# A nanobody against ribosomal protein uL13

The target is large ribosomal subunit protein uL13 from Candidatus Woesearchaeota.

Target sequence: MKMIIDATDAVLGRVAAFAVIRAKQGNDVSVINCEKAVISGSKSYVYAKYDHRMNMGTPRHGPFLSRSPERIMKRAIRGMLEHKKASGKELLSRIKCYSGVPDALRGQKAERAPKSDISKIPNTRFVRVSALSNHLGGQ

Starting nanobody, numbered sequentially rather than by an antibody scheme: EVQLVESGGGLVQPGGSLRLSCAASGGTSSTDMMGWFRQAPGKEREFVAAIFMRSRKGAYADSVKGRFTISADNSKNTAYLQMNSLKPEDTAVYYCAKDNILLELDWGQGTLVTVSS

Structure prediction before any mutation:
Amino acid sequence: MKMIIDATDAVLGRVAAFAVIRAKQGNDVSVINCEKAVISGSKSYVYAKYDHRMNMGTPRHGPFLSRSPERIMKRAIRGMLEHKKASGKELLSRIKCYSGVPDALRGQKAERAPKSDISKIPNTRFVRVSALSNHLGGQ
Amino acid sequence: EVQLVESGGGLVQPGGSLRLSCAASGGTSSTDMMGWFRQAPGKEREFVAAIFMRSRKGAYADSVKGRFTISADNSKNTAYLQMNSLKPEDTAVYYCAKDNILLELDWGQGTLVTVSS
């Protein structure tokens, strides 16, 4: 079954976990508005963490794929799967991530990951995925 | 459930040194990052240093570069923060932190570091 998850103002890890759950239930999952998701943590911590992941081995010669908002979300999802096994690769292939809303999905009902909304999580600093993407030199 | 236990805080004179330890126990996360944050009275909690346990590379806040060194002992699931050339501005409660599976931080209870004559 086709399912849409709206990542707007939602914490990255909780969106990713929800996408995995829905894929395991047999859904084809689309995560939209990935650039509008947030990552919990201070700017300095979040940037240090992702800078390290981008610069392992060779700066700017690694996978540019992790710099776009949709790739940041896809990488978080991959980290929650047994992606080296066939079952994990199959689940990962069922999950597609987008910046904004693709035309084919416009106007369709989207769900929200449980307990993910930034407005309902008090006293926590957040970094917008779009801001992180720009920091890493992506789009 | 991961439990994080900090130790090594105390009172030290300016220019002195302390070594903080953070031992992680309980359930295991698949993440390979541990770090230190601090909170001075009346201020927000701020990042100090993090270590990526697999690569053993450290990352530091600008305010502590060259004075603090983070290291790890993977066999003990423990991170260490060597703090040299301490200044009164370093006075804070120091918290150990570790990424969990939701890519959020789990926190220790904190250890007080006071830098004062």

All structures and binding effects here are model predictions, and experiments might show otherwise.

## CDR2 and CDR3 around target Tyr45 and His52

Trial 1 is p.Phe52Ile + p.Glu104His + p.Leu105Tyr, made on the starting design, which serves as the template until bettered. Binder Phe52 rests on target Lys49 and His52, Glu104 touches target Val11 and pairs with Arg14, and Leu105 lies against target Tyr45. In this model, the substitutions appear to leave the binder far worse at binding. No reliable pose emerges, and the loss cannot be assigned to any one change.

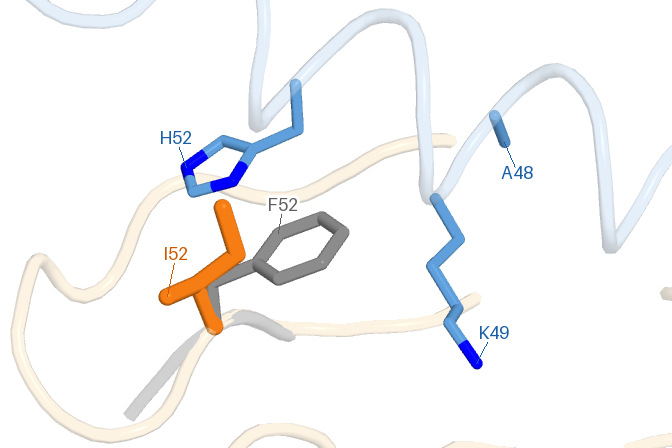
Binder p.Phe52Ile overlaid on the template pose near target Ala48, Lys49 and His52, with the old side chain gray, the new one orange and target residues blue. Dashes in these pictures mark polar contacts in a single prediction; the text goes by what most predictions agree on, which may be fewer bonds.

Trial 2 is p.Phe52Gly + p.Ser55Ile + p.Leu102Trp. It replaces the same ring, a serine hydrogen-bonded to target His52, and a leucine that grazes target Gly13, Arg14, Ala17 and Met80. Judged against the template, the set confers greatly diminished predicted binding. The binder's placement becomes uncertain. Glycine may both remove packing and loosen CDR2.

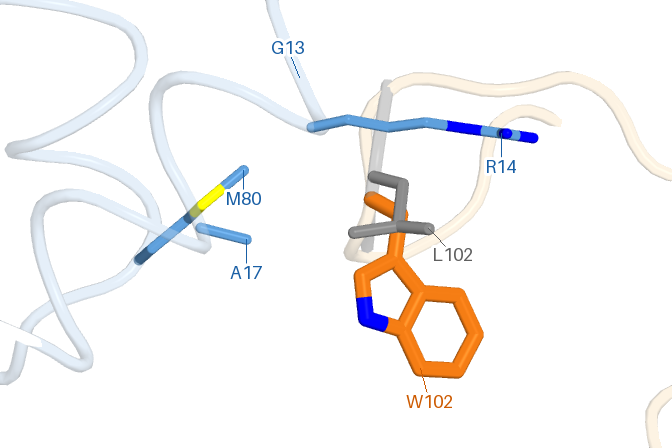
Binder p.Leu102Trp overlaid on the template pose near target Gly13, Arg14, Ala17 and Met80.

Trial 3, p.Leu103Phe + p.Glu104Ile + p.Leu105Phe, changes the CDR3 stretch that meets target Ala76, Val11, Arg14 and Tyr45. The computed effect on binding is strongly negative. There is no dependable complex to inspect, but the rigid rings may fit poorly where leucines sat.

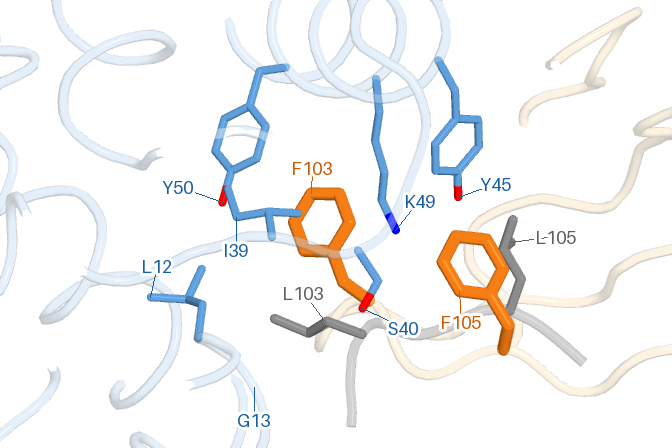
Binder p.Leu103Phe + p.Leu105Phe near target Gly13, Tyr45, Lys49 and Tyr50.

Trial 4, p.Phe52Asn + p.Lys57Gly, replaces CDR2 side chains that both lean on target His52. In silico, the pair should lower affinity sharply. The model settles on no clear arrangement, perhaps because the smaller residues offer that histidine little surface.

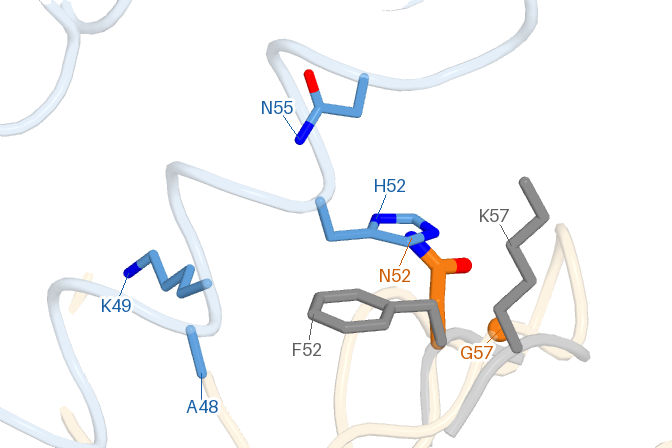
Binder p.Phe52Asn + p.Lys57Gly overlaid on the template pose near target Lys49, His52 and Asn55.

Trial 5 modifies the binder through p.Arg54Tyr + p.Leu105Trp. The arginine only brushes target Met56, while the leucine sits on target Tyr45. Predicted affinity falls steeply, and the starting design remains the template. The pose is unresolved, though tryptophan may be too bulky beside the target's tyrosine.

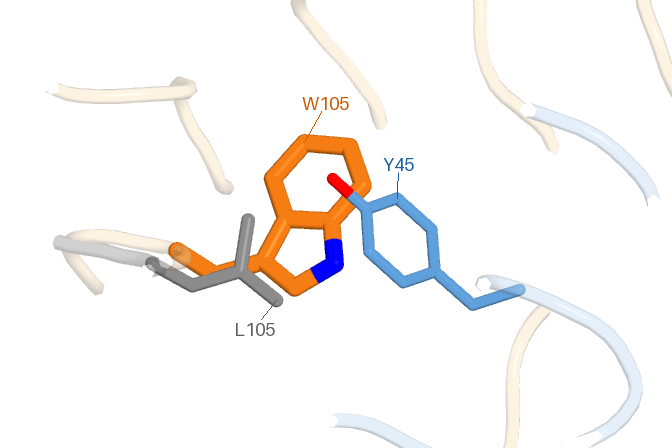
Binder p.Leu105Trp overlaid on the template pose near target Tyr45.

## The helix face around target Lys49

Trial 6 is p.Ala50Leu + p.Ile101Arg + p.Glu104Met. Binder Ala50 in CDR2 has no lasting target contact, Ile101 skims target Met80, and Glu104 holds the salt bridge to target Arg14. The predicted effect goes down as favorable, and this variant becomes the template.

Binder Leu50 now reaches target Tyr45, Ala48 and Lys49. Met104 trades the salt bridge for packing against target Val11 and Ser40, while Arg101 stays peripheral. Elsewhere, binder Phe52 gains contact with target Arg53 and Leu102 with target Arg14, but Ser55 loses its hydrogen bond. Leucine plausibly fills a space that alanine left open, although its contribution is not isolated.

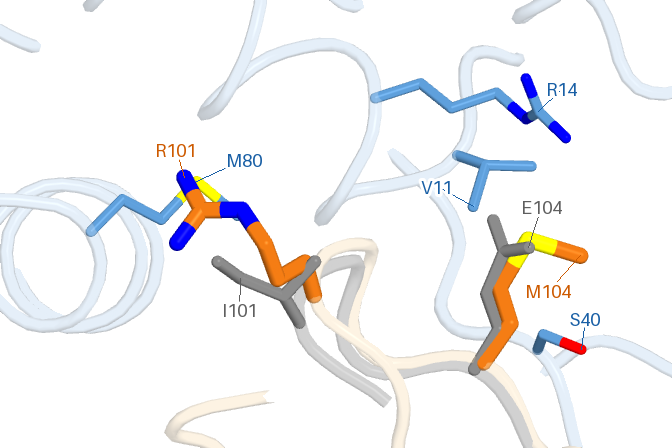
Binder p.Ile101Arg + p.Glu104Met near target Val11, Arg14, Ser40 and Met80.

Trial 7 is p.Leu50Phe + p.Gly58Asn + p.Leu105Ala. Both leucines press on target Tyr45, and the glycine lightly meets target His52. In this model, the binder appears much worse at binding. No trustworthy pose results. Crowding at binder position 50 and a cavity at 105 are both possible causes.

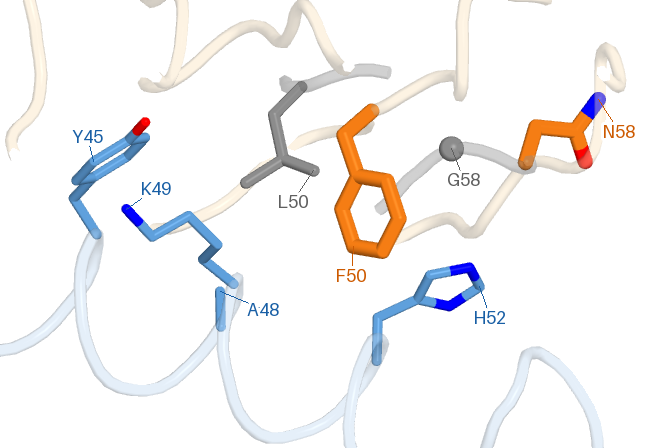
Binder p.Leu50Phe + p.Gly58Asn near target Tyr45, Ala48, Lys49 and His52.

Trial 8 is p.Phe52Glu + p.Asp99Glu + p.Leu103Glu. In the template, Phe52 covers target His52, Arg53 and Met56. Asp99 hydrogen-bonds to target Tyr45 and pairs with Lys49, and Leu103 nestles against target Gly13, Ala76 and Met80. Judged against the template, the set confers diminished predicted binding.

Binder Glu99 keeps the aspartate's partners and Glu103 also pairs with target Lys49, but Glu52 retains only target Met56. Binder Met33 shifts from target Tyr45 to Lys49. The added charge pairing seems not to repay the lost nonpolar packing.

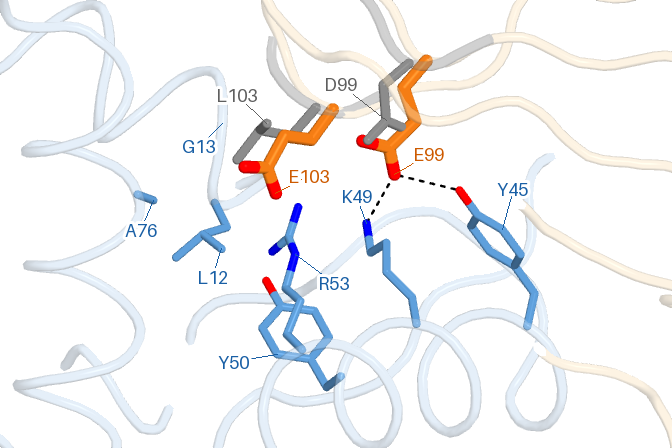
Binder p.Asp99Glu + p.Leu103Glu near target Gly13, Tyr45, Lys49 and Ala76.

Trial 9 is p.Gly58Pro + p.Asp99Glu + p.Arg101Ile. The glycine and arginine have only glancing contact with target His52 and Met80 respectively, while the aspartate engages target Tyr45 and Lys49. The computed effect on binding is positive, and all three substitutions enter the template.

Binder Glu99 gives up the hydrogen bond but forms salt bridges with target Lys49 and Arg53. Pro58 makes no steady contact here, Ile101 remains marginal, and Met104 loses target Val11. Glutamate's extra reach may help, and proline may stiffen CDR2. Since Glu99 does not bridge to target Arg53 in trial 8, any benefit probably depends on its surroundings.

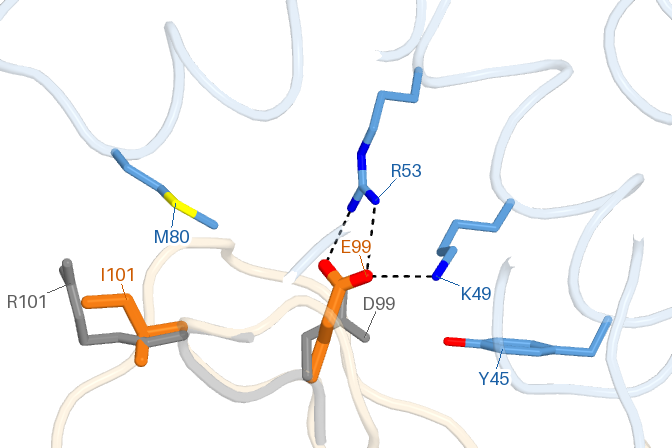
Binder p.Asp99Glu + p.Arg101Ile near target Tyr45, Lys49, Arg53 and Met80.

## The flanks at target His52 and Arg14

Trial 10 is p.Thr31Ser + p.Phe52Asn + p.Lys57Gly. Binder Thr31 in CDR1 just reaches target Arg53, Phe52 lies on target Lys49 and His52, and Lys57 leans on that same histidine. In silico, the set should lower affinity greatly.

Binder Ser31 stays marginal, Asn52 scarcely meets target His52, and Gly57 offers it a backbone hydrogen bond in place of packing. Met33 also loses target Tyr45. Together with trial 4, this suggests that side-chain packing around the histidine matters.

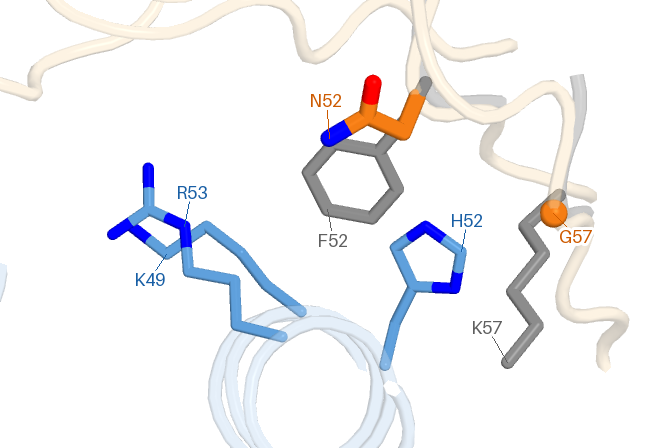
Binder p.Phe52Asn + p.Lys57Gly near target Lys49, His52 and Arg53.

Trial 11 alters the binder through p.Thr31Gln + p.Lys57Ser + p.Leu102His. It replaces the same threonine and lysine, plus the leucine lying loosely by target Arg14. Predicted affinity holds about steady, so the template stays.

Binder Gln31 hydrogen-bonds to target Arg53, Ser57 keeps packing against target His52 and adds a backbone hydrogen bond, and His102 settles on target Arg14. Framework Phe47 loses target Ser44. The contacts do not clearly explain why the gains bring no improvement.

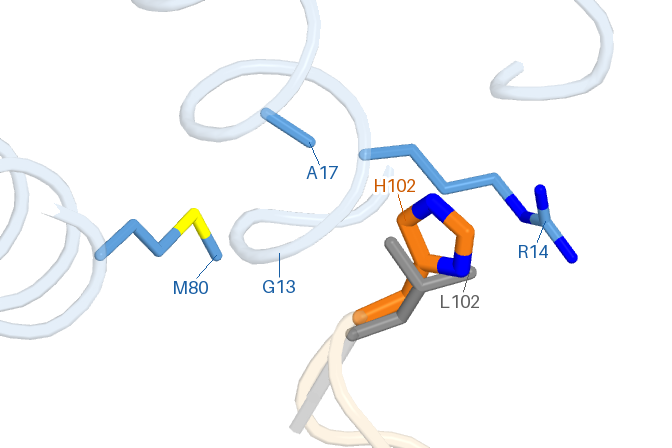
Binder p.Leu102His near target Gly13, Arg14, Ala17 and Met80.

Trial 12 is p.Lys57Thr + p.Met104Glu. The lysine rests on target His52, and the methionine by now only brushes target Arg14. The predicted effect is noted as favorable, and the pair is carried forward.

Binder Thr57 preserves the histidine contact, and Glu104 restores the salt bridge to target Arg14. Both changes make the binder's net charge more negative, which probably suits this basic surface. Met104 may therefore have been a passenger in trial 6.

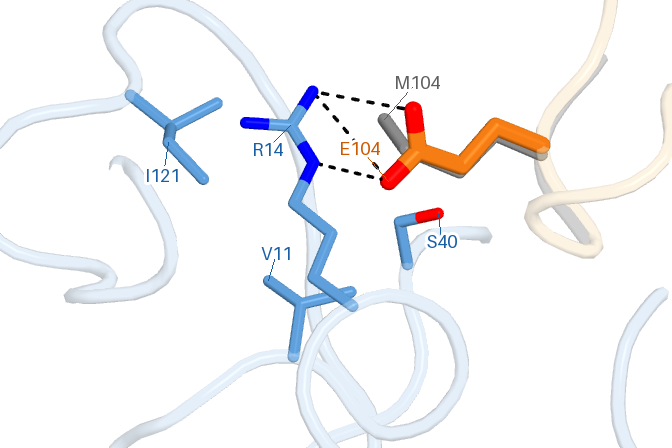
Binder p.Met104Glu near target Val11, Arg14, Ser40 and Ile121.

## The central helix and the patch at target Ala76

Trial 13 is p.Met33Val + p.Glu99Trp. The methionine lies across target Tyr45 and Lys49, and the glutamate pairs with target Lys49 and Arg53. In this model, the pair appears to leave a far weaker binder. Its position cannot be fixed with confidence. Tryptophan cannot form salt bridges and valine has less reach, so either could contribute.

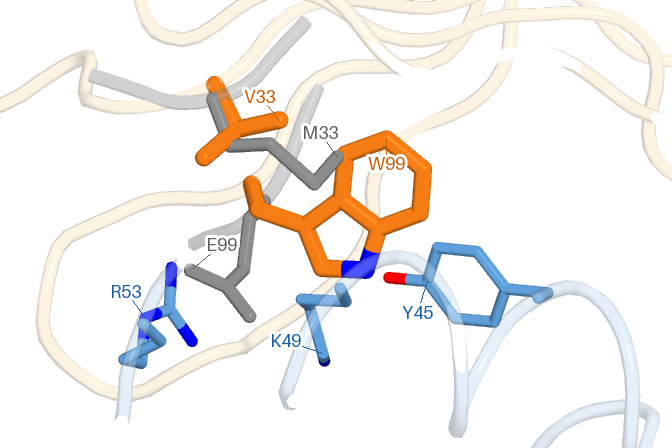
Binder p.Met33Val + p.Glu99Trp overlaid on the template pose near target Tyr45, Lys49 and Arg53.

Trial 14 is p.Leu50Lys + p.Leu102Val + p.Leu103Ala. Binder Leu50 sits against target Tyr45, Ala48 and Lys49, and Leu103 against target Gly13, Ala76 and Met80, with Leu102 loosely alongside. Relative to the template, the set confers much poorer predicted binding. No convincing pose is found. Lysine may be repelled by target Lys49, and alanine probably leaves the nonpolar patch uncovered.

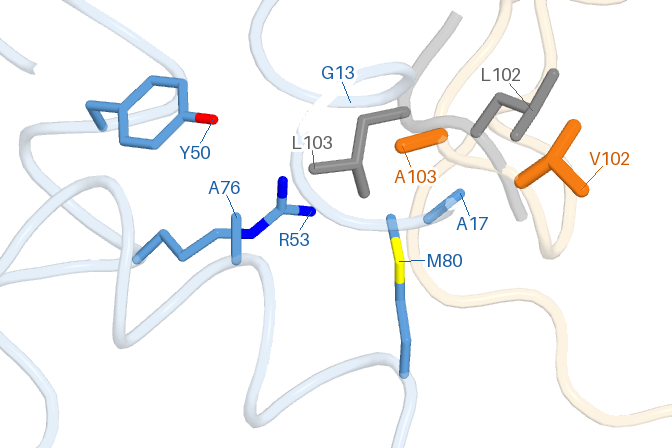
Binder p.Leu102Val + p.Leu103Ala overlaid on the template pose near target Gly13, Ala17, Ala76 and Met80.

Trial 15 is p.Phe52Trp + p.Ala59Asp + p.Leu102Arg. The phenylalanine contacts target His52 and Arg53, the alanine grazes target Ala48 and His52, and the leucine skirts target Arg14. The computed effect on binding is heavily negative. Without a reliable pose, an oversized ring or repulsion from target Arg14 remains conjecture.

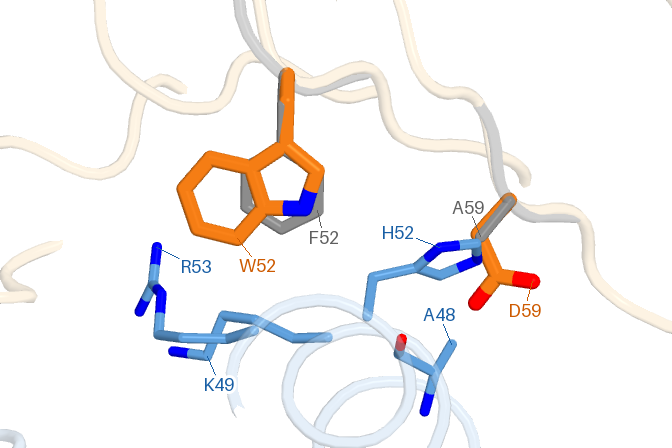
Binder p.Phe52Trp + p.Ala59Asp overlaid on the template pose near target Ala48, Lys49, His52 and Arg53.

## The whole interface

The best design comes from trial 12. It is predicted to bind far better than the start, with a confidently modelled interface, and its net change is p.Ala50Leu + p.Lys57Thr + p.Gly58Pro + p.Asp99Glu.

Final sequence: EVQLVESGGGLVQPGGSLRLSCAASGGTSSTDMMGWFRQAPGKEREFVALIFMRSRTPAYADSVKGRFTISADNSKNTAYLQMNSLKPEDTAVYYCAKENILLELDWGQGTLVTVSS

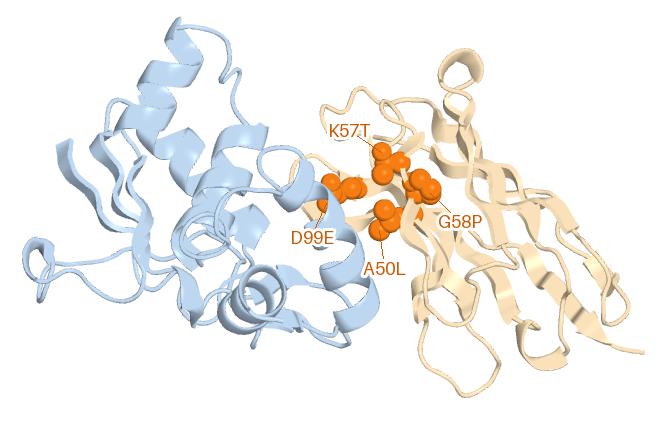
The final complex, with the target pale blue, the binder pale orange and side chains that differ from the start as orange spheres.

The predictions favor a binder that surrounds target Tyr45 with nonpolar side chains: Met33, Leu50, Leu105 and framework Phe37 and Phe47. Along the same helix, they favor binder Phe52 against target His52 and Arg53. Binder Thr57 also rests on that histidine, and in the final complex the Pro58 backbone hydrogen-bonds to it. Binder Leu103 covers the patch at target Gly13, Ala76 and Met80.

Around this packing, the predictions favor glutamates facing basic residues: binder Glu99 with target Lys49 and Arg53, Glu104 with target Arg14, and framework Glu44 with target Arg125. Binder position 101 accepts either isoleucine or arginine.

They disfavor replacing binder Phe52, Leu103 or Leu105, placing phenylalanine or lysine at 50, and placing glycine at 57 or tryptophan at 99. Each of these warnings rests on combined substitutions, so the cost of any single change remains an inference.